The surface this nanobody covers is mostly helical. It has a hydrophobic patch of valine and leucine side chains, a neighbouring stretch rich in charged residues, and a few polar loop residues. It belongs to an ArsR family DNA-binding transcriptional regulator from the Rhizobium/Agrobacterium group.

Target sequence: MTSNLDFDTAADFLSVLANGNRLQIFRRLTDREWDVGSLAKELNLSQSALSQHLKRMRELKLVETRREAQTIFYYCQSAAVVKILLVLSDIAETDGGGSELAA

Starting nanobody sequence: QVQLQESGGGLVQAGGSLRLSCAASGSISSINYEGWYRQAPGKEREFVAAITRLGLTVYRDSVKGRFTISRDNAKNTVYLQMNSLKPEDTAVYYCAALADERGRWTLYWGQGTQVTVSS

A model of the two together, with the target as the first chain:
Amino acid sequence: MTSNLDFDTAADFLSVLANGNRLQIFRRLTDREWDVGSLAKELNLSQSALSQHLKRMRELKLVETRREAQTIFYYCQSAAVVKILLVLSDIAETDGGGSELAA
Amino acid sequence: QVQLQESGGGLVQAGGSLRLSCAASGSISSINYEGWYRQAPGKEREFVAAITRLGLTVYRDSVKGRFTISRDNAKNTVYLQMNSLKPEDTAVYYCAALADERGRWTLYWGQGTQVTVSS
């Protein structure tokens, strides 16, 4: 399998991760499925703010949806997102739990 | 707090198999990701595999197709099935768990289990 790094695509990916709230959203969405209302409560965000973040994430195809009856659930199955979150956690561990990586 | 206990390491010949286990206890509902790292003598600790609560698995490229991570939620135990082992897989294997404790990321480690692959 061959892959070539597209720096513009990589920059778009990193830009969506470069936000504290979006990192928290990704942690939740890689952990389980969430409807917007429940996730907004979990993160103490307004639903409109959360929806704007989700729109950015969907534009890069990093989050997916599943319909169950009248409810739409969001989730993230991006291995790239999971790998980055693990790297960030490892960096925090190496720096003695540096505060710049903890909320 | 989360406590992790590894088991299943040992000595095996190249081409052989081992299954590592990691039993989690304590505040296990806070765990988002569980996985395995390894460290060979004189080398830095390196990522091996992880599994998310949704069942997504992620692997180091050099172990893809040979190692399989899985979880038994009833036993709060994560397994690493290691097949087609090579001498370069020799290392201390550490179980790790990434927990979300009120918005803080906390990385928990087990004590490690030795895996030795002889040629």

All structures and shifts in binding described here come from computation, not experiment. Each variant is made from the best design so far, called the reference, and compared with it. Target residues are always marked as such; all others belong to the nanobody, whose binding loops are CDR1, CDR2 and CDR3.

Q: L56 in CDR2 rests against target Q77 and V82. What does L56N do?

A: Computed binding goes down, and the model cannot place the variant reliably. Asparagine is close to leucine in size but polar, so it probably makes a poorer neighbour for the target's valine. L56 stays.

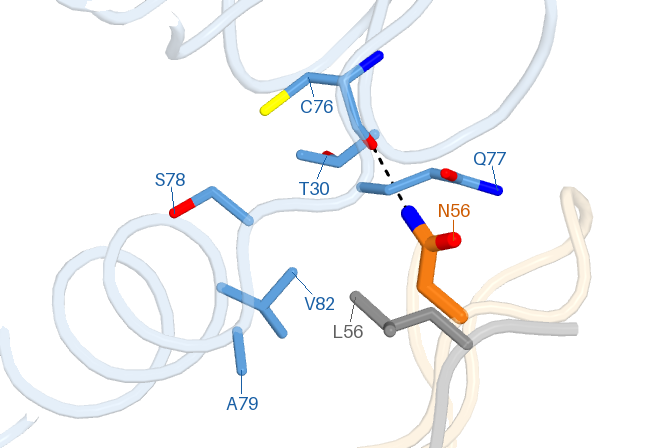
L56N near target Q77 and V82, with the old side chain in gray, the new one in orange and target residues in blue. The close-ups each come from a single predicted structure, whose polar contacts are dashed; the text counts only contacts that most of the models share.

Q: W105 in CDR3 lies against target R27 and L85. What follows from W105S?

A: Predicted affinity is about the same, and the reference is kept. Serine gives up the ring's packing but forms a hydrogen bond to target R27, which may offset the loss.

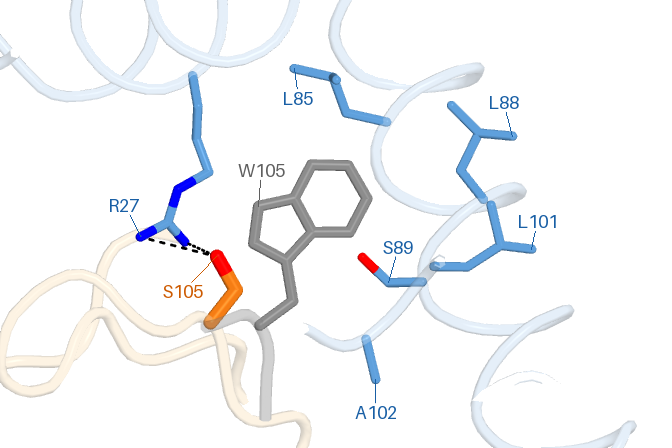
W105S beside target R27, L85, L88 and S89.

Q: N32 in CDR1 touches and hydrogen-bonds to target D31, while T57 in CDR2 has no lasting contact. How does N32D + T57A fare?

A: The pair is predicted to stabilize the complex and becomes the reference. The contacts do not explain why: D32 loses the hydrogen bond and puts a negative charge near target D31, and A57 still has no steady partner. Neither edit can be credited alone.

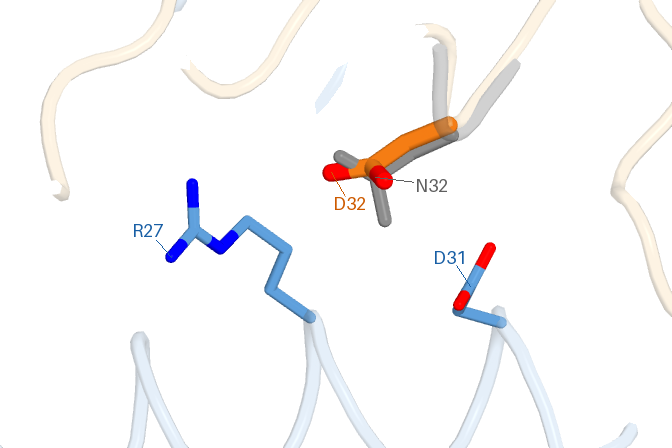
N32D with target R27 and D31.

Q: Y33 in CDR1 hydrogen-bonds to target T30 and nestles among target T30, V82, L85 and L86. V58 in CDR2 meets target A79, V82 and K83. What happens with Y33V + V58Y?

A: Predicted affinity falls sharply, and no dependable bound arrangement emerges. Valine lacks tyrosine's reach and hydroxyl, while tyrosine may crowd the space that V58 fills. Either could be responsible, and neither is kept.

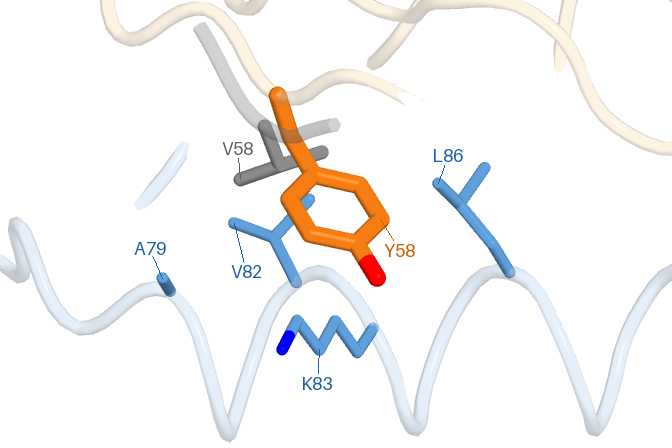
V58Y among target A79, V82, K83 and L86.

Q: L54 in CDR2 lies along target T30, D31 and R32. What is the effect of L54F?

A: The variant is less likely to bind, by the model, so leucine stays. Phenylalanine keeps those neighbours and also reaches target E33 and Y75. Elsewhere, D100 gains a salt bridge to target R28, and W105 gains contact with target L88 and S89. These additions do not account for the result, and they show that a broader interface need not rank higher.

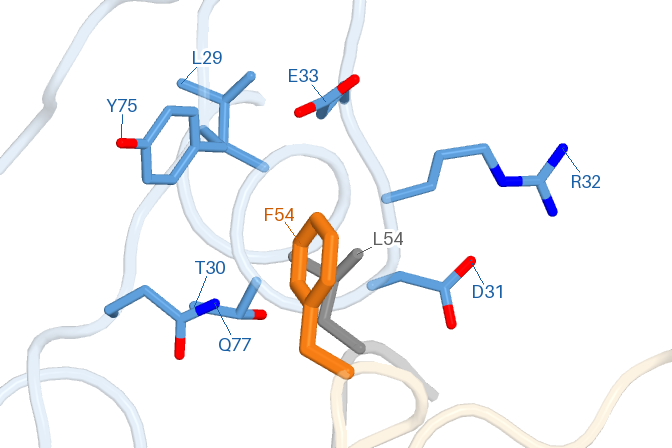
L54F with target T30, D31, R32, E33 and Y75.

Q: A50 in CDR2 only grazes target L86. What does A50G do?

A: It is predicted to destabilize the complex greatly and is set aside. The variant's placement is uncertain, and so light a contact hardly explains the size of the loss. Glycine may make the backbone too flexible to hold CDR2 in shape.

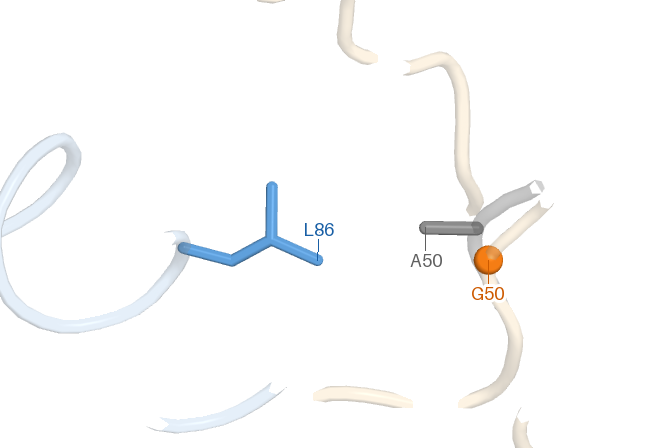
A50G next to target L86.

Q: D32 sits near the like charge of target D31, and T52 in CDR2 touches target V82. What comes of D32N + T52L?

A: Computed binding drops steeply, with no trustworthy structure for the complex, and the reference stands. The starting design docks with N32, so suspicion leans toward L52, which is bulkier than threonine and has no hydroxyl. The pair cannot settle that.

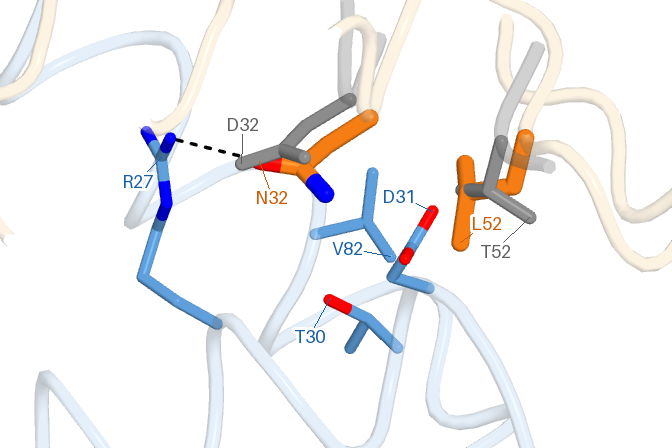
D32N + T52L with target R27, T30, D31 and V82.

Q: In the reference, D32 is near target D31, L56 touches target Q77, and L98 in CDR3 touches target S89. How does D32Y + L56V + L98F compare?

A: Predicted affinity rises, and all three edits enter the reference. Y32 lies against target R27 and D31 and hydrogen-bonds to target S89. V56 meets target Q77 and A79, and F98 spans target L86 and S89.

Nearby, A50 settles against target L86, W105 leaves target R27 for L88 and S89, and Y59 loses a backbone hydrogen bond to target K83. Fuller cover of the hydrophobic patch is a plausible reason for the gain, though this variant does not separate the edits.

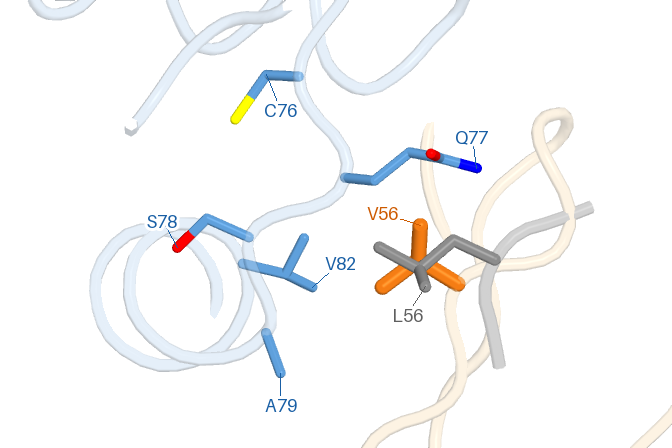
L56V beside target Q77, A79 and V82.

Q: T52 rests on target V82, and Y59 in CDR2 just brushes target K83. What happens with T52D + Y59D?

A: By the model, the variant is far less likely to bind, and it is dropped. Its position on the target is unresolved. Burying a carboxylate against the target's valine would probably be costly, but losing the ring of Y59 may matter too.

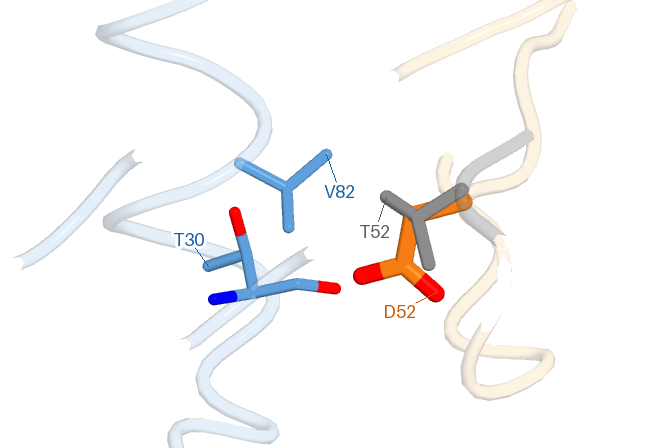
T52D with target T30 and V82.

Q: R53 in CDR2 leans on target D31 and forms a salt bridge with it, close to the like charge of target R32. V56 touches target Q77 and A79. What does R53Y + V56Q do?

A: Computed binding goes far down, so neither edit is carried forward. Y53 has no salt bridge and hardly reaches target D31. Q56 still touches target Q77 and hydrogen-bonds to its backbone but leaves target A79, and L54 loses target T30. The new hydrogen bond apparently cannot repay the lost charge pair and packing.

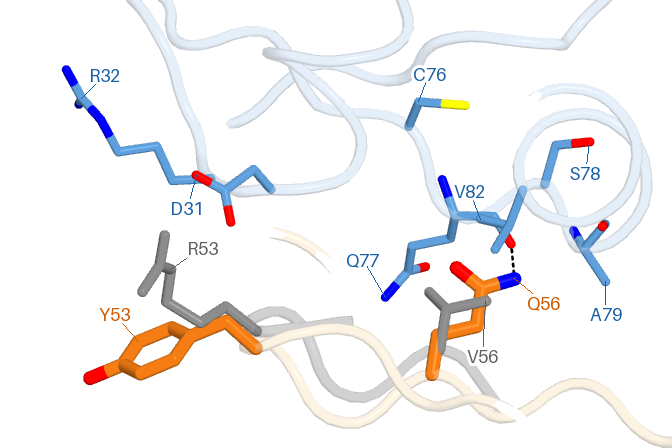
R53Y + V56Q with target D31, R32, Q77 and A79.

Q: D100 in CDR3 lies against target R27 and forms a salt bridge with it. What is the effect of D100E?

A: Computed binding holds roughly level, and D100 remains. The longer glutamate forms salt bridges with both target R27 and R28. Either acid seems to suit these arginines, with no clear benefit from extra reach.

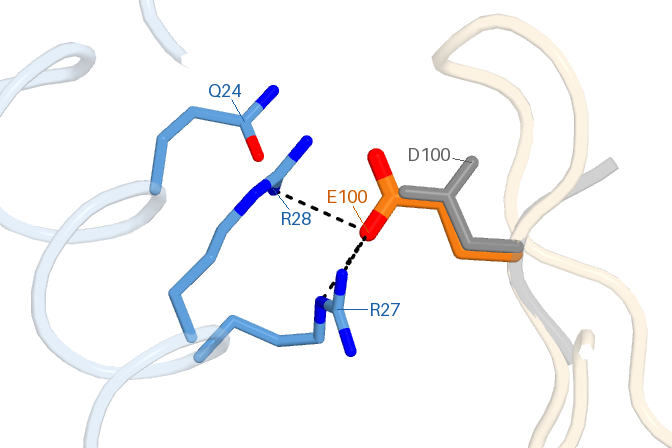
D100E near target Q24, R27 and R28.

Q: With D100 again paired with target R27, what follows from D100R?

A: The edit is predicted to destabilize the complex severely and is not kept. The model finds no convincing way to dock the variant. A positive side chain facing target R27 and R28 likely turns attraction into repulsion, suggesting that charge matters more here than exact length.

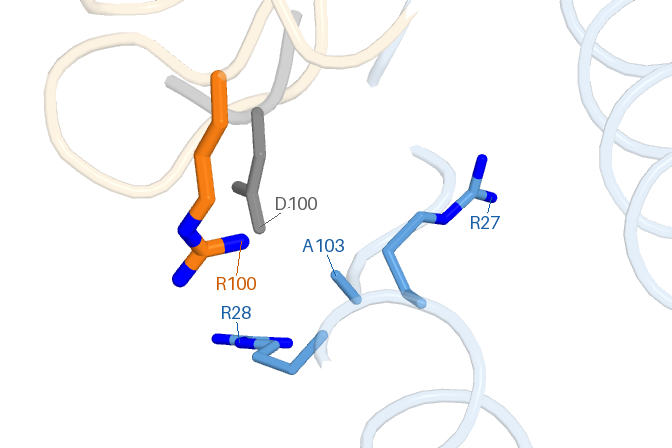
D100R near target R27 and R28.

Q: Y32 touches target R27 and D31 and hydrogen-bonds to target S89. How does Y32D fare?

A: Computed binding goes up, making this the reference. D32 now forms a salt bridge with target R27, which may outweigh repulsion from target D31. T52 gains contact with target T30, and V56 with target V82. Meanwhile A50 loses target L86, W105 loses target L88, and D100 comes near the like charge of target E42. Tyrosine arrived in a favourable trio, yet aspartate ranks higher in the same setting.

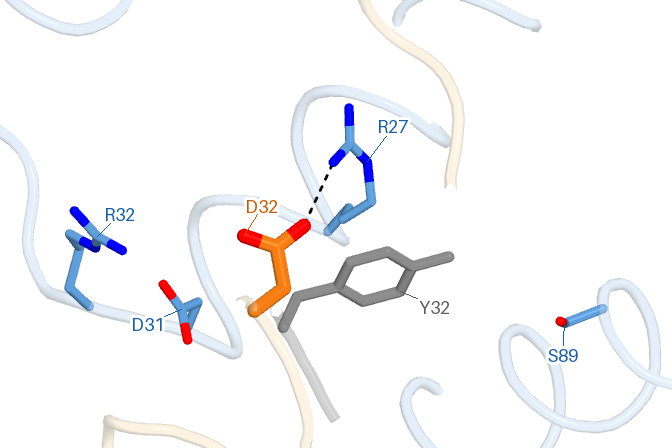
Y32D with target R27, D31, R32 and S89.

Q: F98 covers target L86 and S89. What does F98L do?

A: Predicted affinity falls a long way, so F98 stays. Leucine keeps target S89 but loses target L86. V56 also parts from target V82, and G103 loses a backbone hydrogen bond to target R27. This single edit isolates the value of phenylalanine, whose ring probably both reaches the hydrophobic patch and steadies the surrounding contacts.

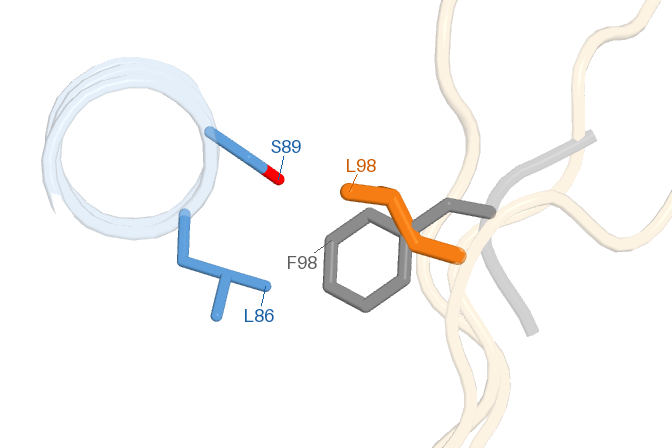
F98L beside target L86 and S89.

Q: E34 in CDR1 has no consistent contact with the target. What comes of E34M?

A: The variant is more likely to bind, by the model, and becomes the reference. M34 has no steady target partner either, while A50 regains target L86 and Y33 loses target L85. Direct contacts offer no explanation; methionine may improve packing within the nanobody.

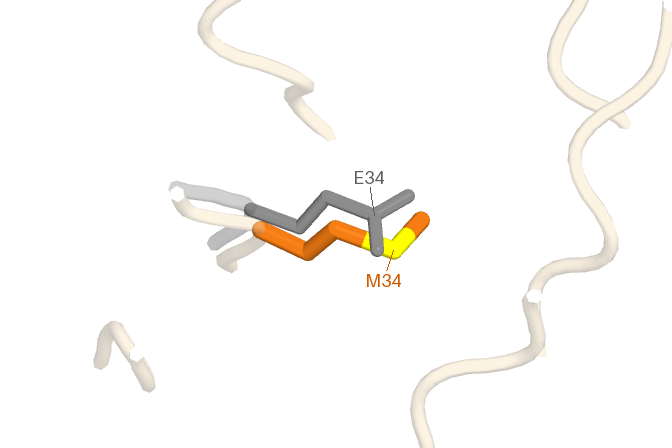
E34M, with no target residue close enough to be drawn.

Q: Y33 hydrogen-bonds to target T30 and touches target T30, V82 and L86. T52 hydrogen-bonds to the backbone of target T30 and touches target T30 and V82. What happens with Y33I + T52L?

A: Computed binding goes down heavily, and the reference is unchanged. No reliable complex is modelled. Neither new side chain can form a hydrogen bond, and both differ in shape from the old ones, so hydrophobic character alone seems insufficient for this pair of positions.

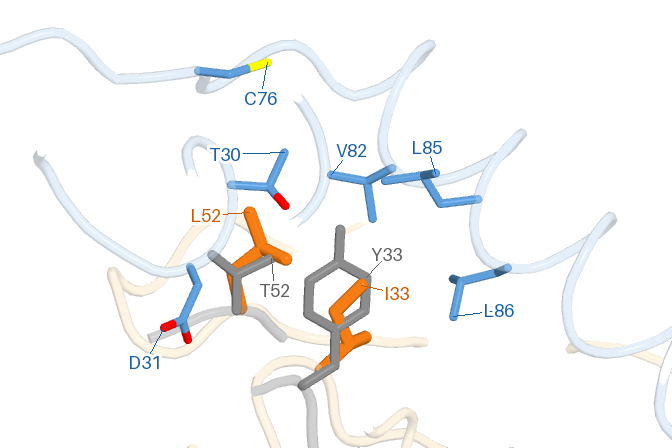
Y33I + T52L with target T30, V82, L85 and L86.

The best design overall carries N32D + E34M + L56V + T57A + L98F. Its predicted binding is far better than that of the start, and its interface is modelled with confidence.

Final sequence: QVQLQESGGGLVQAGGSLRLSCAASGSISSIDYMGWYRQAPGKEREFVAAITRLGVAVYRDSVKGRFTISRDNAKNTVYLQMNSLKPEDTAVYYCAAFADERGRWTLYWGQGTQVTVSS

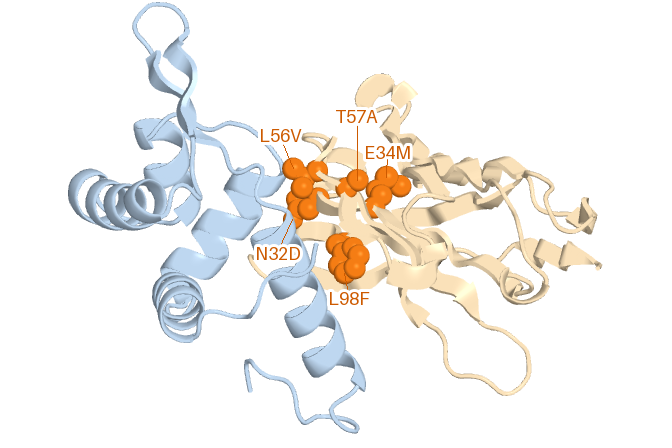
The whole final complex, with the target in pale blue, the nanobody in pale orange and side chains that differ from the start as orange spheres.

The predictions favor a binder that fits closely over target V82 and L86. F98 has the most direct support, with phenylalanine strongly preferred to leucine. Y33, framework F47, A50, T52, V56 and V58 complete the cover, and Y33 and T52 also hydrogen-bond to target T30. Compact nonpolar side chains appear to suit 50, 56 and 58, although the evidence for 33, 52 and 58 comes only from paired edits.

Along the charged stretch, the predictions favor complementary charges: either acid at 100 facing target R27 and R28, aspartate at 32 near target R27, and probably arginine at 53 against target D31. Methionine is preferred to glutamate at 34 despite lacking a steady target contact, and 105 accepts tryptophan or serine.

The single edits to avoid are arginine at 100, glycine at 50, leucine at 98, asparagine at 56 and phenylalanine at 54. With less certainty, the predictions also argue against aliphatic replacements for Y33, leucine or aspartate at 52, and a large ring at 58.